Side-chain changes in a minibinder against a WYL domain-containing protein

The target is a WYL domain-containing protein from Pseudomonadota: MNATICKAIEEKRVLELRYHGYSRIVEPHIHGEDKNGDEVVRCYQLAGGSESGERAGWKLLKIKDAVLVHLTETPFVPRPEYKRDDKVVIDVFCRI

The starting design was an 83-residue minibinder: GKSLEELVEIGKKEIDEIIEKQIKKLGKKKVYKQWYLDVMPYLYGMLDVLRENKVPPDLVDKVEKELREFAEKKKEELKKELQ

Co-folded model of the target and the binder:
Amino acid sequence: MNATICKAIEEKRVLELRYHGYSRIVEPHIHGEDKNGDEVVRCYQLAGGSESGERAGWKLLKIKDAVLVHLTETPFVPRPEYKRDDKVVIDVFCRI
Amino acid sequence: GKSLEELVEIGKKEIDEIIEKQIKKLGKKKVYKQWYLDVMPYLYGMLDVLRENKVPPDLVDKVEKELREFAEKKKEELKKELQ
């Protein structure tokens, strides 16, 4: 469980982080473990890069690969397509 | 191609212009509160343009570092103006 990620989710605050060589701005919605026991966070990426070249949209990030995580003062409104019962996040630590 | 200093100068000017535009549109308080929605995405957009134009990744990272530092200074200046 990542306390900074959960605080961001509970307070609905935007995160800035670096992941797989790209700086990103993300809206974290649900954090927990997947079926393999990897800690993950489901985010909507607002801006930044990605390996696929997709600059915005839903991402599933492995916590072990997220660095320089910065909890910002900027609030967000949960995305309307967010699903509370995420099929990949099996053991939930925190969610919207 | 353009040097690090030229790219940073262009980026700083664009950041100033975006901040001014957003303040006129939204007001200082909202721009400060929503910095990562109303300002920072433009900075990341500039970096995306550099990558699309095949600017070397090491140079993009140096430009990012300089522009992030500048943006942080502007954010702190805005905070002081609200106090």
């Amino acid at each position: 469980m990542n306390a900074t990620i959960c605080k961001a989710i509970e307070e609905k605050r935007v995160l800035e982080l670096r992941y797989h060589g790209y700086s990103r701005i993300v809206e974290p919605h649900i954090h927990g473990e997947d079926k393999n026991g990897d800690e993950v966070v489901r985010c909507y990426q607002l801006a930044g890069g990605s390996e696929s070249g997709e600059r915005a949209g839903w991402k599933l990030l492995k916590i072990k690969d997220a660095v320089l995580v910065h909890l910002t003062e900027t609030p967000f409104v949960p995305r309307p397509e967010y699903k509370r019962d995420d099929k990949v996040v099996i053991d939930v630590f925190c969610r919207i | 191609g353009k040097s690090l200093e030229e790219l940073v100068e262009i980026g700083k000017k664009e950041i100033d212009e975006i901040i001014e535009k957003q303040i006129k549109k939204l007001g200082k308080k909202k721009v400060y509160k929503q910095w990562y929605l109303d300002v920072m995405p433009y900075l990341y957009g500039m970096l995306d343009v550099l990558r699309e134009n095949k600017v070397p990744p090491d140079l993009v990272d140096k430009v990012e570092k300089e522009l992030r530092e500048f943006a942080e200074k502007k954010k702190e200046e805005l905070k002081k103006e609200l106090q």

All structures here were computed, and every gain or loss of binding is a prediction, not a measurement.

The site spanned several target strands and their neighbouring loops. In the starting model, binder residues from Tyr32 to Leu37, in helix 2 and the following loop, lay along the target loop from Thr72 to Pro75. Binder helix 3 covered target Ile25 and Ala47 and reached Tyr22 and Arg55, while helix 4 faced target Glu16, Arg18, Ser23 and Glu73. Each trial was made on the best design so far, which I call the working design.

The first trial, D48F, was expected to weaken binding severely. Binder Asp48, in helix 3, had rested against target Arg55 and formed a salt bridge with it. With phenylalanine there, the binder could not be placed reliably on the target. The likely reason is that a bulky, neutral ring cannot replace a carboxylate as the arginine's charge partner. Asp48 stayed.

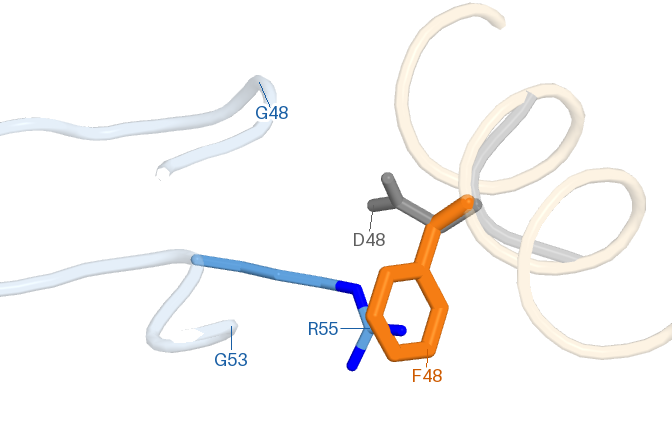
D48F laid onto the earlier design's pose, with the old side chain in gray, the new one in orange and target Gly48, Gly53 and Arg55 in blue. Only one of the repeated predictions is pictured each time, with dashes for its possible hydrogen bonds; the description keeps to bonds found in a majority of the models.

Carrying Q34Y, the design was predicted to be a stronger binder than the starting one. Binder Gln34, in helix 2, had only grazed target Thr74, whereas the tyrosine lay against Pro75. Binder Tyr36 also picked up a contact with target His70. Aromatic rings often sit well on proline, which may account for the gain. Q34Y entered the working design.

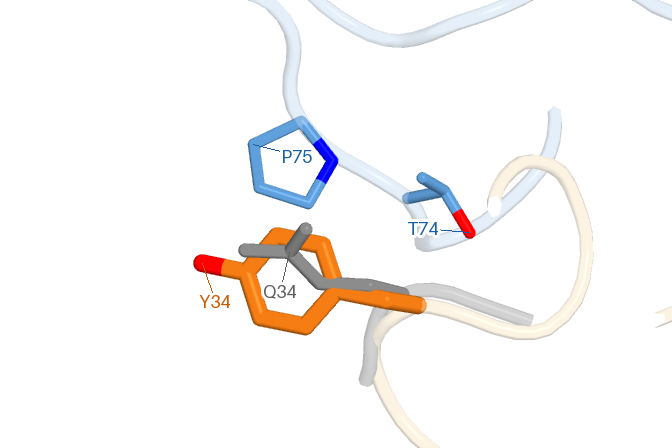
Q34Y beside target Thr74 and Pro75.

The L37I variant was computed to bind on par with the working design. In the binder's loop, Leu37 had touched target Leu46 and Thr74. Isoleucine kept Thr74 and exchanged Leu46 for Val14, apparently an even trade of one hydrophobic contact for another. The change was not kept.

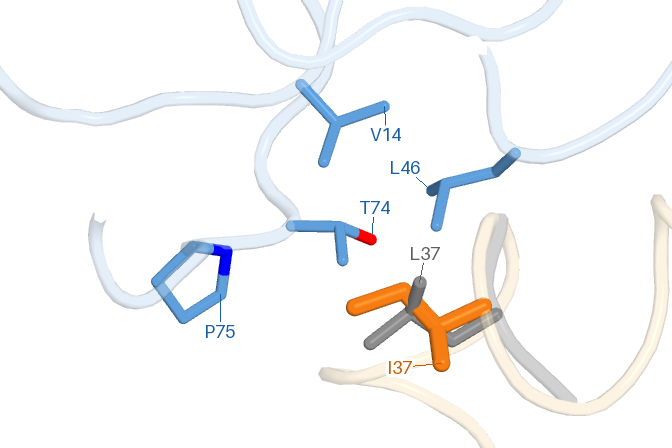
L37I among target Val14, Leu46, Thr74 and Pro75.

For Y34A/Y36F, predicted affinity fell far below that of the working design. Binder Tyr34 had covered target Pro75, while Tyr36, in the loop, had fitted against target Glu16, His70, Thr72 and Thr74, with a backbone hydrogen bond to Thr74. The variant gave no dependable complex. It lacked a ring at one position and a hydroxyl at the other, and either loss could have been responsible. Both tyrosines were retained.

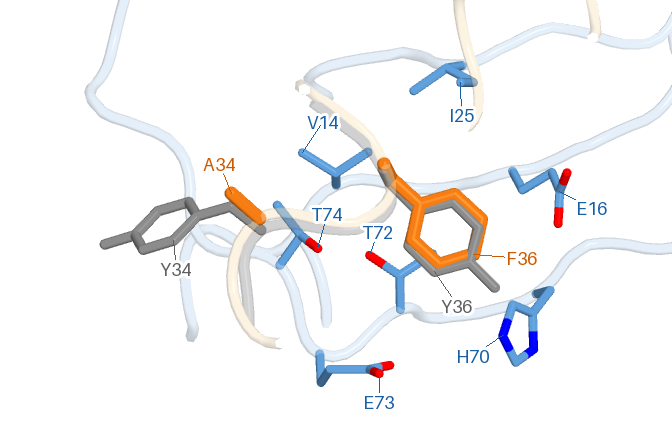
Y34A/Y36F with target residues including Glu16, His70, Thr72 and Thr74.

The D48G/E64K variant was modelled as a much weaker binder than the working design. It removed the Asp48 salt bridge to target Arg55 and reversed the charge of binder Glu64, in helix 4, which had paired with target Arg18 and hydrogen-bonded to Ser23. No convincing binding arrangement emerged. Lysine could repel the arginine and glycine could loosen the helix, but their effects were not separable here. Neither was adopted.

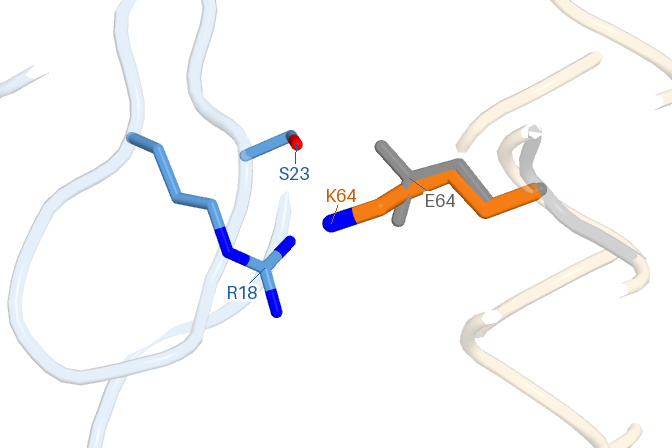
E64K superimposed on the earlier design's pose, near target Arg18 and Ser23.

According to the structural model, L37M/R68K increased binding to the target. In the binder's loop, Met37 kept the leucine's contacts with target Leu46 and Thr74 and also reached Phe76, as a longer, flexible hydrophobic side chain can. In helix 4, Lys68 preserved the arginine's salt bridge to target Glu16 and added a hydrogen bond to Ser23. Either addition might have helped, and the pair went forward together.

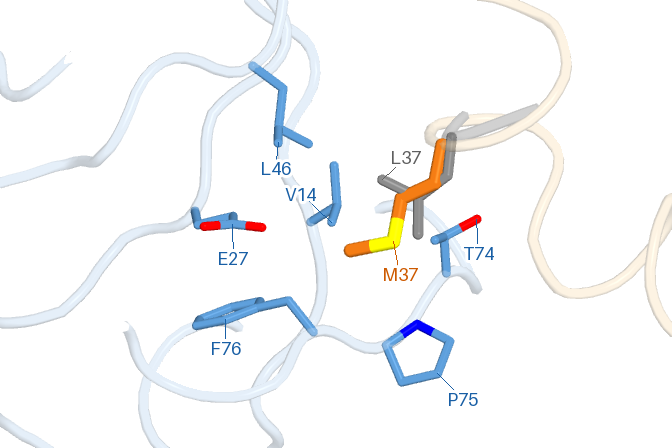
L37M with nearby target residues, including Leu46, Thr74 and Phe76.

E64S was expected to weaken binding sharply. Without binder Glu64, which had engaged target Arg18 and Ser23, the binder's position became uncertain. Serine can form hydrogen bonds, but it is short and uncharged. This suggested that losing the glutamate's charge and reach was costly even without a charge reversal, and the working design kept Glu64.

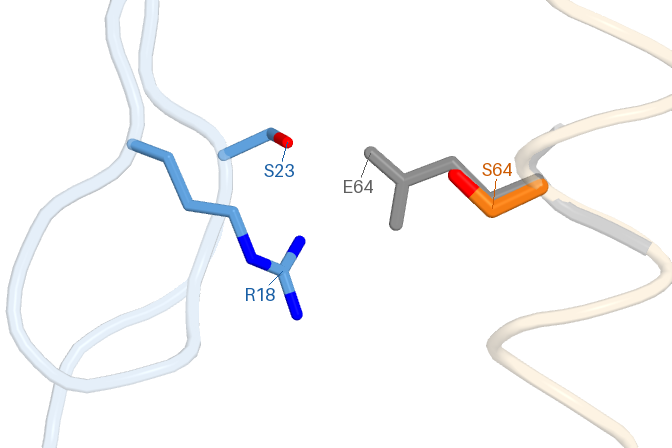
E64S placed on the earlier design's pose, next to target Arg18 and Ser23.

With M46K/K68Q, the binder was predicted to bind more strongly than the working design. Binder position 46, in helix 3, had no persistent target contact as either methionine or lysine. Gln68 kept the hydrogen bond to target Ser23 but gave up the salt bridge to Glu16, and binder Tyr44 lost its contact with target Ala47. These contacts do not explain the improvement. Both changes were carried forward.

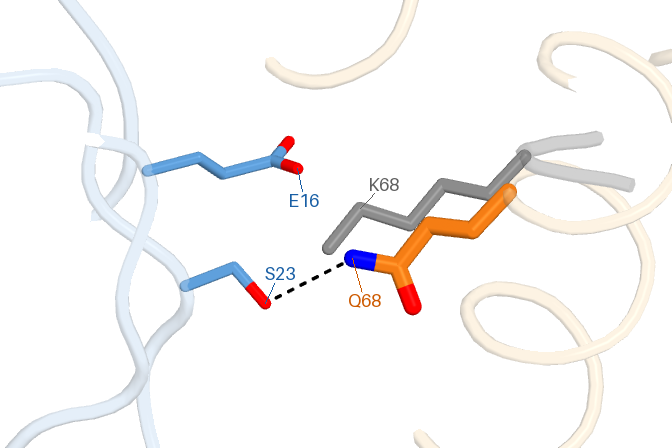
K68Q alongside target Glu16 and Ser23.

The Y36R/E64F variant was expected to show far weaker binding than the working design. Binder Tyr36 had been nestled among target Glu16, Ile25, His70, Thr72 and Thr74, and binder Glu64 had bridged to target Arg18. Replacing the ring with a flexible cation and the acid with a hydrophobic ring left no trustworthy complex. Since losing Glu64 alone had already been damaging, this trial said little about arginine at 36. The pair was dropped.

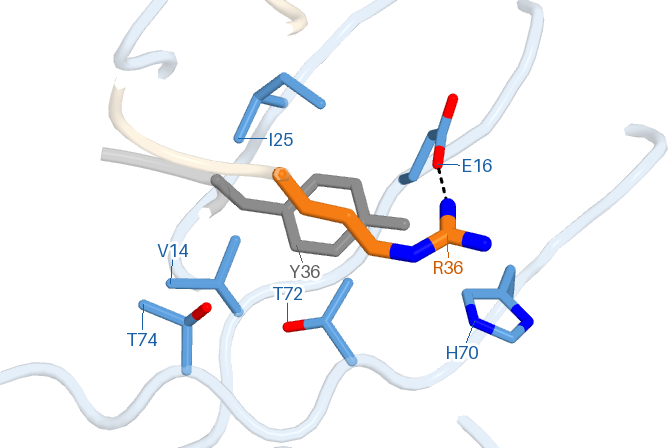
Y36R amid target Val14, Glu16, Ile25, His70, Thr72 and Thr74.

For Y32H, computed affinity stayed about level with the working design. Binder Tyr32, in helix 2, had hydrogen-bonded to target Glu73, which the shorter histidine only brushed. That bond seemed to contribute little, perhaps because water can satisfy the same groups. Tyr32 remained.

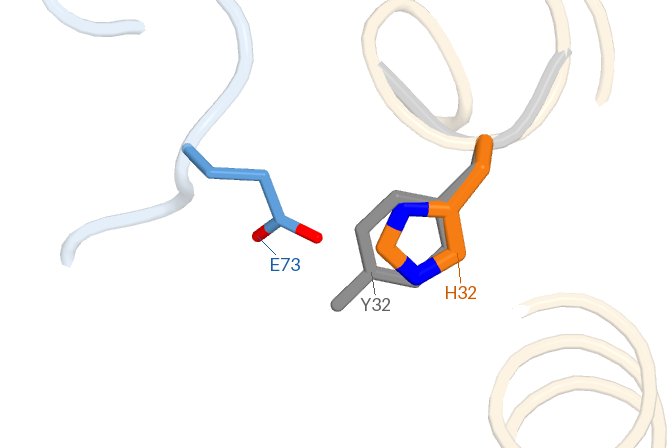
Y32H next to target Glu73.

The M37L variant was predicted to bind much like the working design. Restoring leucine to the binder's loop lost the contact with target Phe76 but preserved those with Leu46 and Thr74. Reaching Phe76 therefore looked dispensable, at least in this background, which argues against crediting the earlier L37M/R68K gain to methionine alone. Met37 was left in place.

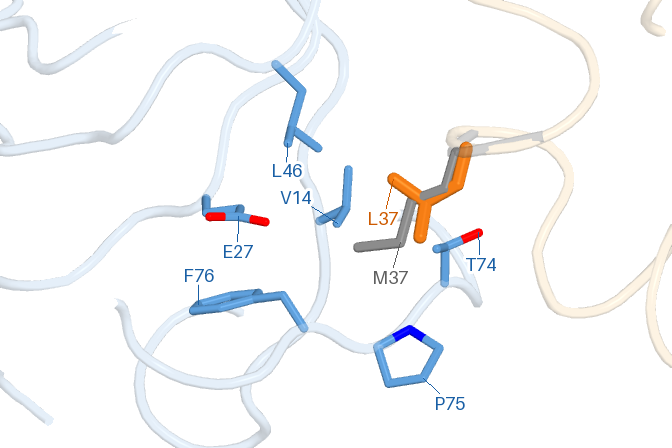
M37L with surrounding target residues, including Leu46, Thr74 and Phe76.

In the structural model, Y36N/M37A greatly decreased binding. Both binder loop residues became smaller, removing the ring that had lain between target Ile25, His70 and their neighbours, along with the chain that had reached Leu46 and Phe76. The variant had no well-defined place on the target, plausibly because too little nonpolar surface remained in the loop. It was set aside.

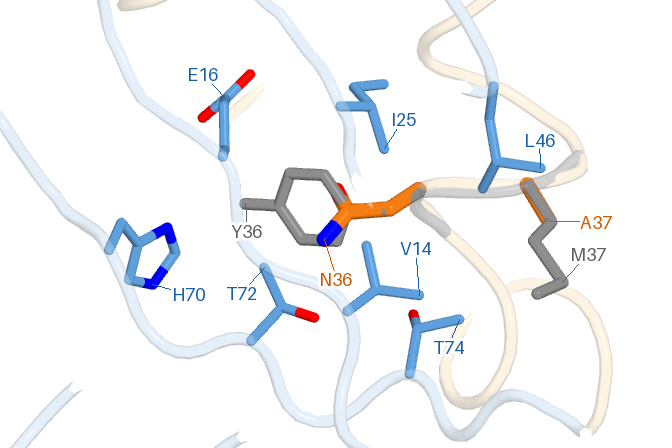
Y36N/M37A overlaid on the earlier design's pose, with target residues including Ile25, Leu46, His70 and Thr74.

Y36I was expected to weaken binding by a wide margin. This trial isolated binder Tyr36, and replacing it was enough to make the modelled complex unreliable. Hydrophobicity alone was apparently insufficient: a short, branched isoleucine probably cannot span the surface from target Glu16 and Ile25 to His70 and Thr72 as a flat ring with a polar tip can. Tyr36 stayed.

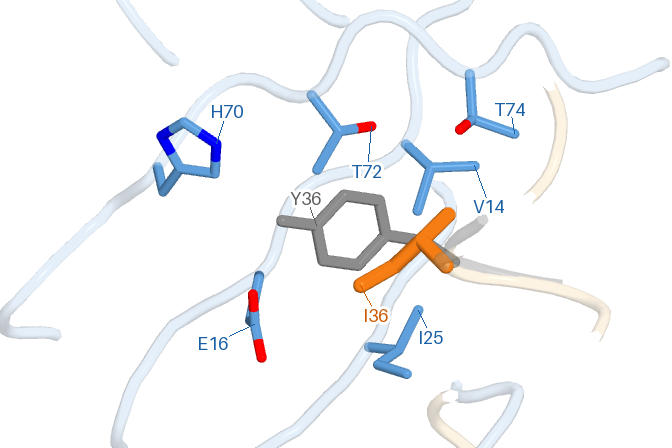
Y36I among target Val14, Glu16, Ile25, His70, Thr72 and Thr74.

Carrying Y34N/Y36L, the design was modelled as a far weaker binder than the working design. The binder lost both the ring on target Pro75 and the ring beside target His70 and Thr72, and no credible bound position was found. Leucine may have shared isoleucine's shortcomings at 36, although the change at 34 could also have contributed. Neither was taken forward.

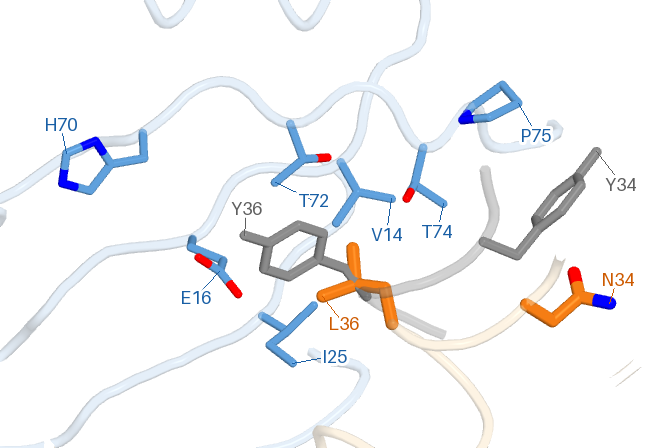
Y34N/Y36L with target residues including Glu16, His70, Thr74 and Pro75.

The L47V variant was computed to bind more strongly than the working design. Neither leucine nor valine at this position in binder helix 3 made lasting contact with the target, so the interface offered no explanation. An effect on the packing of the binder's own helices is possible, but only a guess. L47V joined the working design.

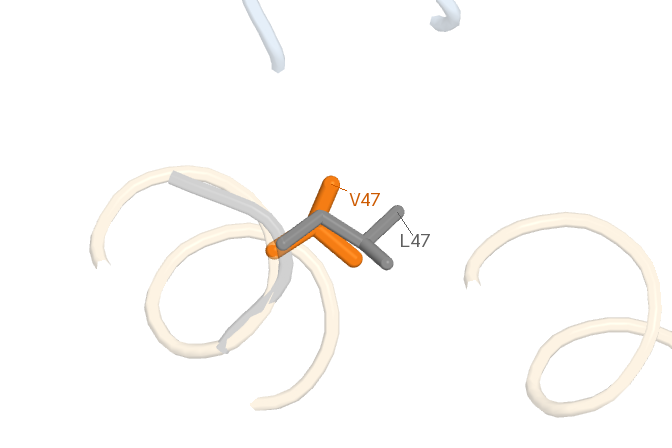
L47V in the binder, with no target residue close enough to be drawn.

For K33V, predicted affinity was roughly that of the working design. Binder Lys33, in helix 2, had leaned on target Pro75 and made a backbone hydrogen bond to Thr74. Valine lost the proline contact but kept the backbone bond, which needs no particular side chain and may explain the tolerance. Binder Tyr32 also regained its hydrogen bond to target Glu73, absent from the working design by then. The change was not adopted.

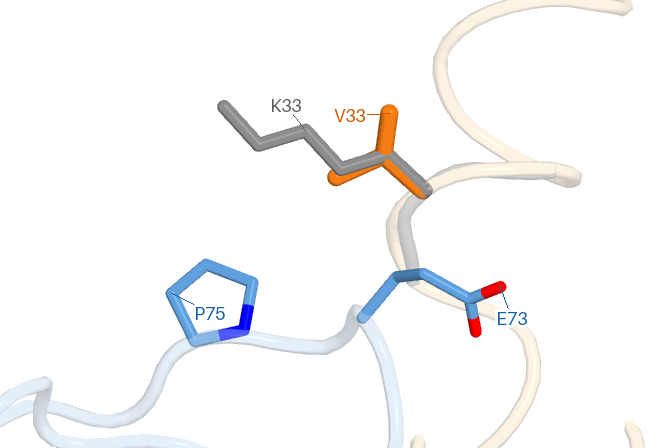
K33V near target Glu73 and Pro75.

The best design overall carried Q34Y/L37M/M46K/L47V/R68Q. It was predicted to bind far better than the starting design, and its interface was modelled with confidence.

Its sequence was: GKSLEELVEIGKKEIDEIIEKQIKKLGKKKVYKYWYMDVMPYLYGKVDVLRENKVPPDLVDKVEKELQEFAEKKKEELKKELQ

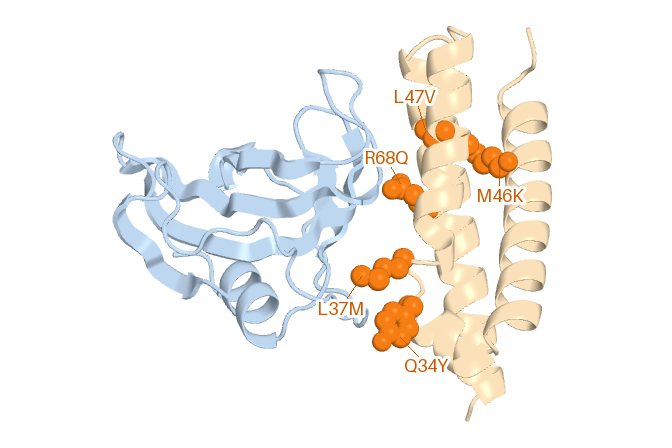
The whole final complex, with the target in pale blue, the binder in pale orange and the side chains that differ from the start as orange spheres.

For this target, the predictions favor a tyrosine at binder position 36, set against target Glu16, Ile25, His70, Thr72 and Thr74, and acidic partners for the target's arginines: binder Asp48 for Arg55 and Glu64 for Arg18. They also favor tyrosine at binder position 34, over target Pro75, and a medium-sized hydrophobic residue at 37, where leucine, isoleucine and methionine all served. Binder Pro41 and Tyr44 on target Ile25, Arg51 on Tyr22, and the salt bridges from binder Asp61 to Arg18 and Lys75 to Glu73 appeared in both the starting and final models, but were never varied.

Binder positions 32 and 33 tolerated the changes tried, and 68 did not appear to need a positive charge, with glutamine hydrogen-bonding to target Ser23. Positions off the interface also deserve attention, given the predicted gain from valine at 47. What the predictions argue against is replacing the acids at 48 and 64 with neutral or positive side chains, or giving up Tyr36. Every variant that did so was computed to bind far more weakly.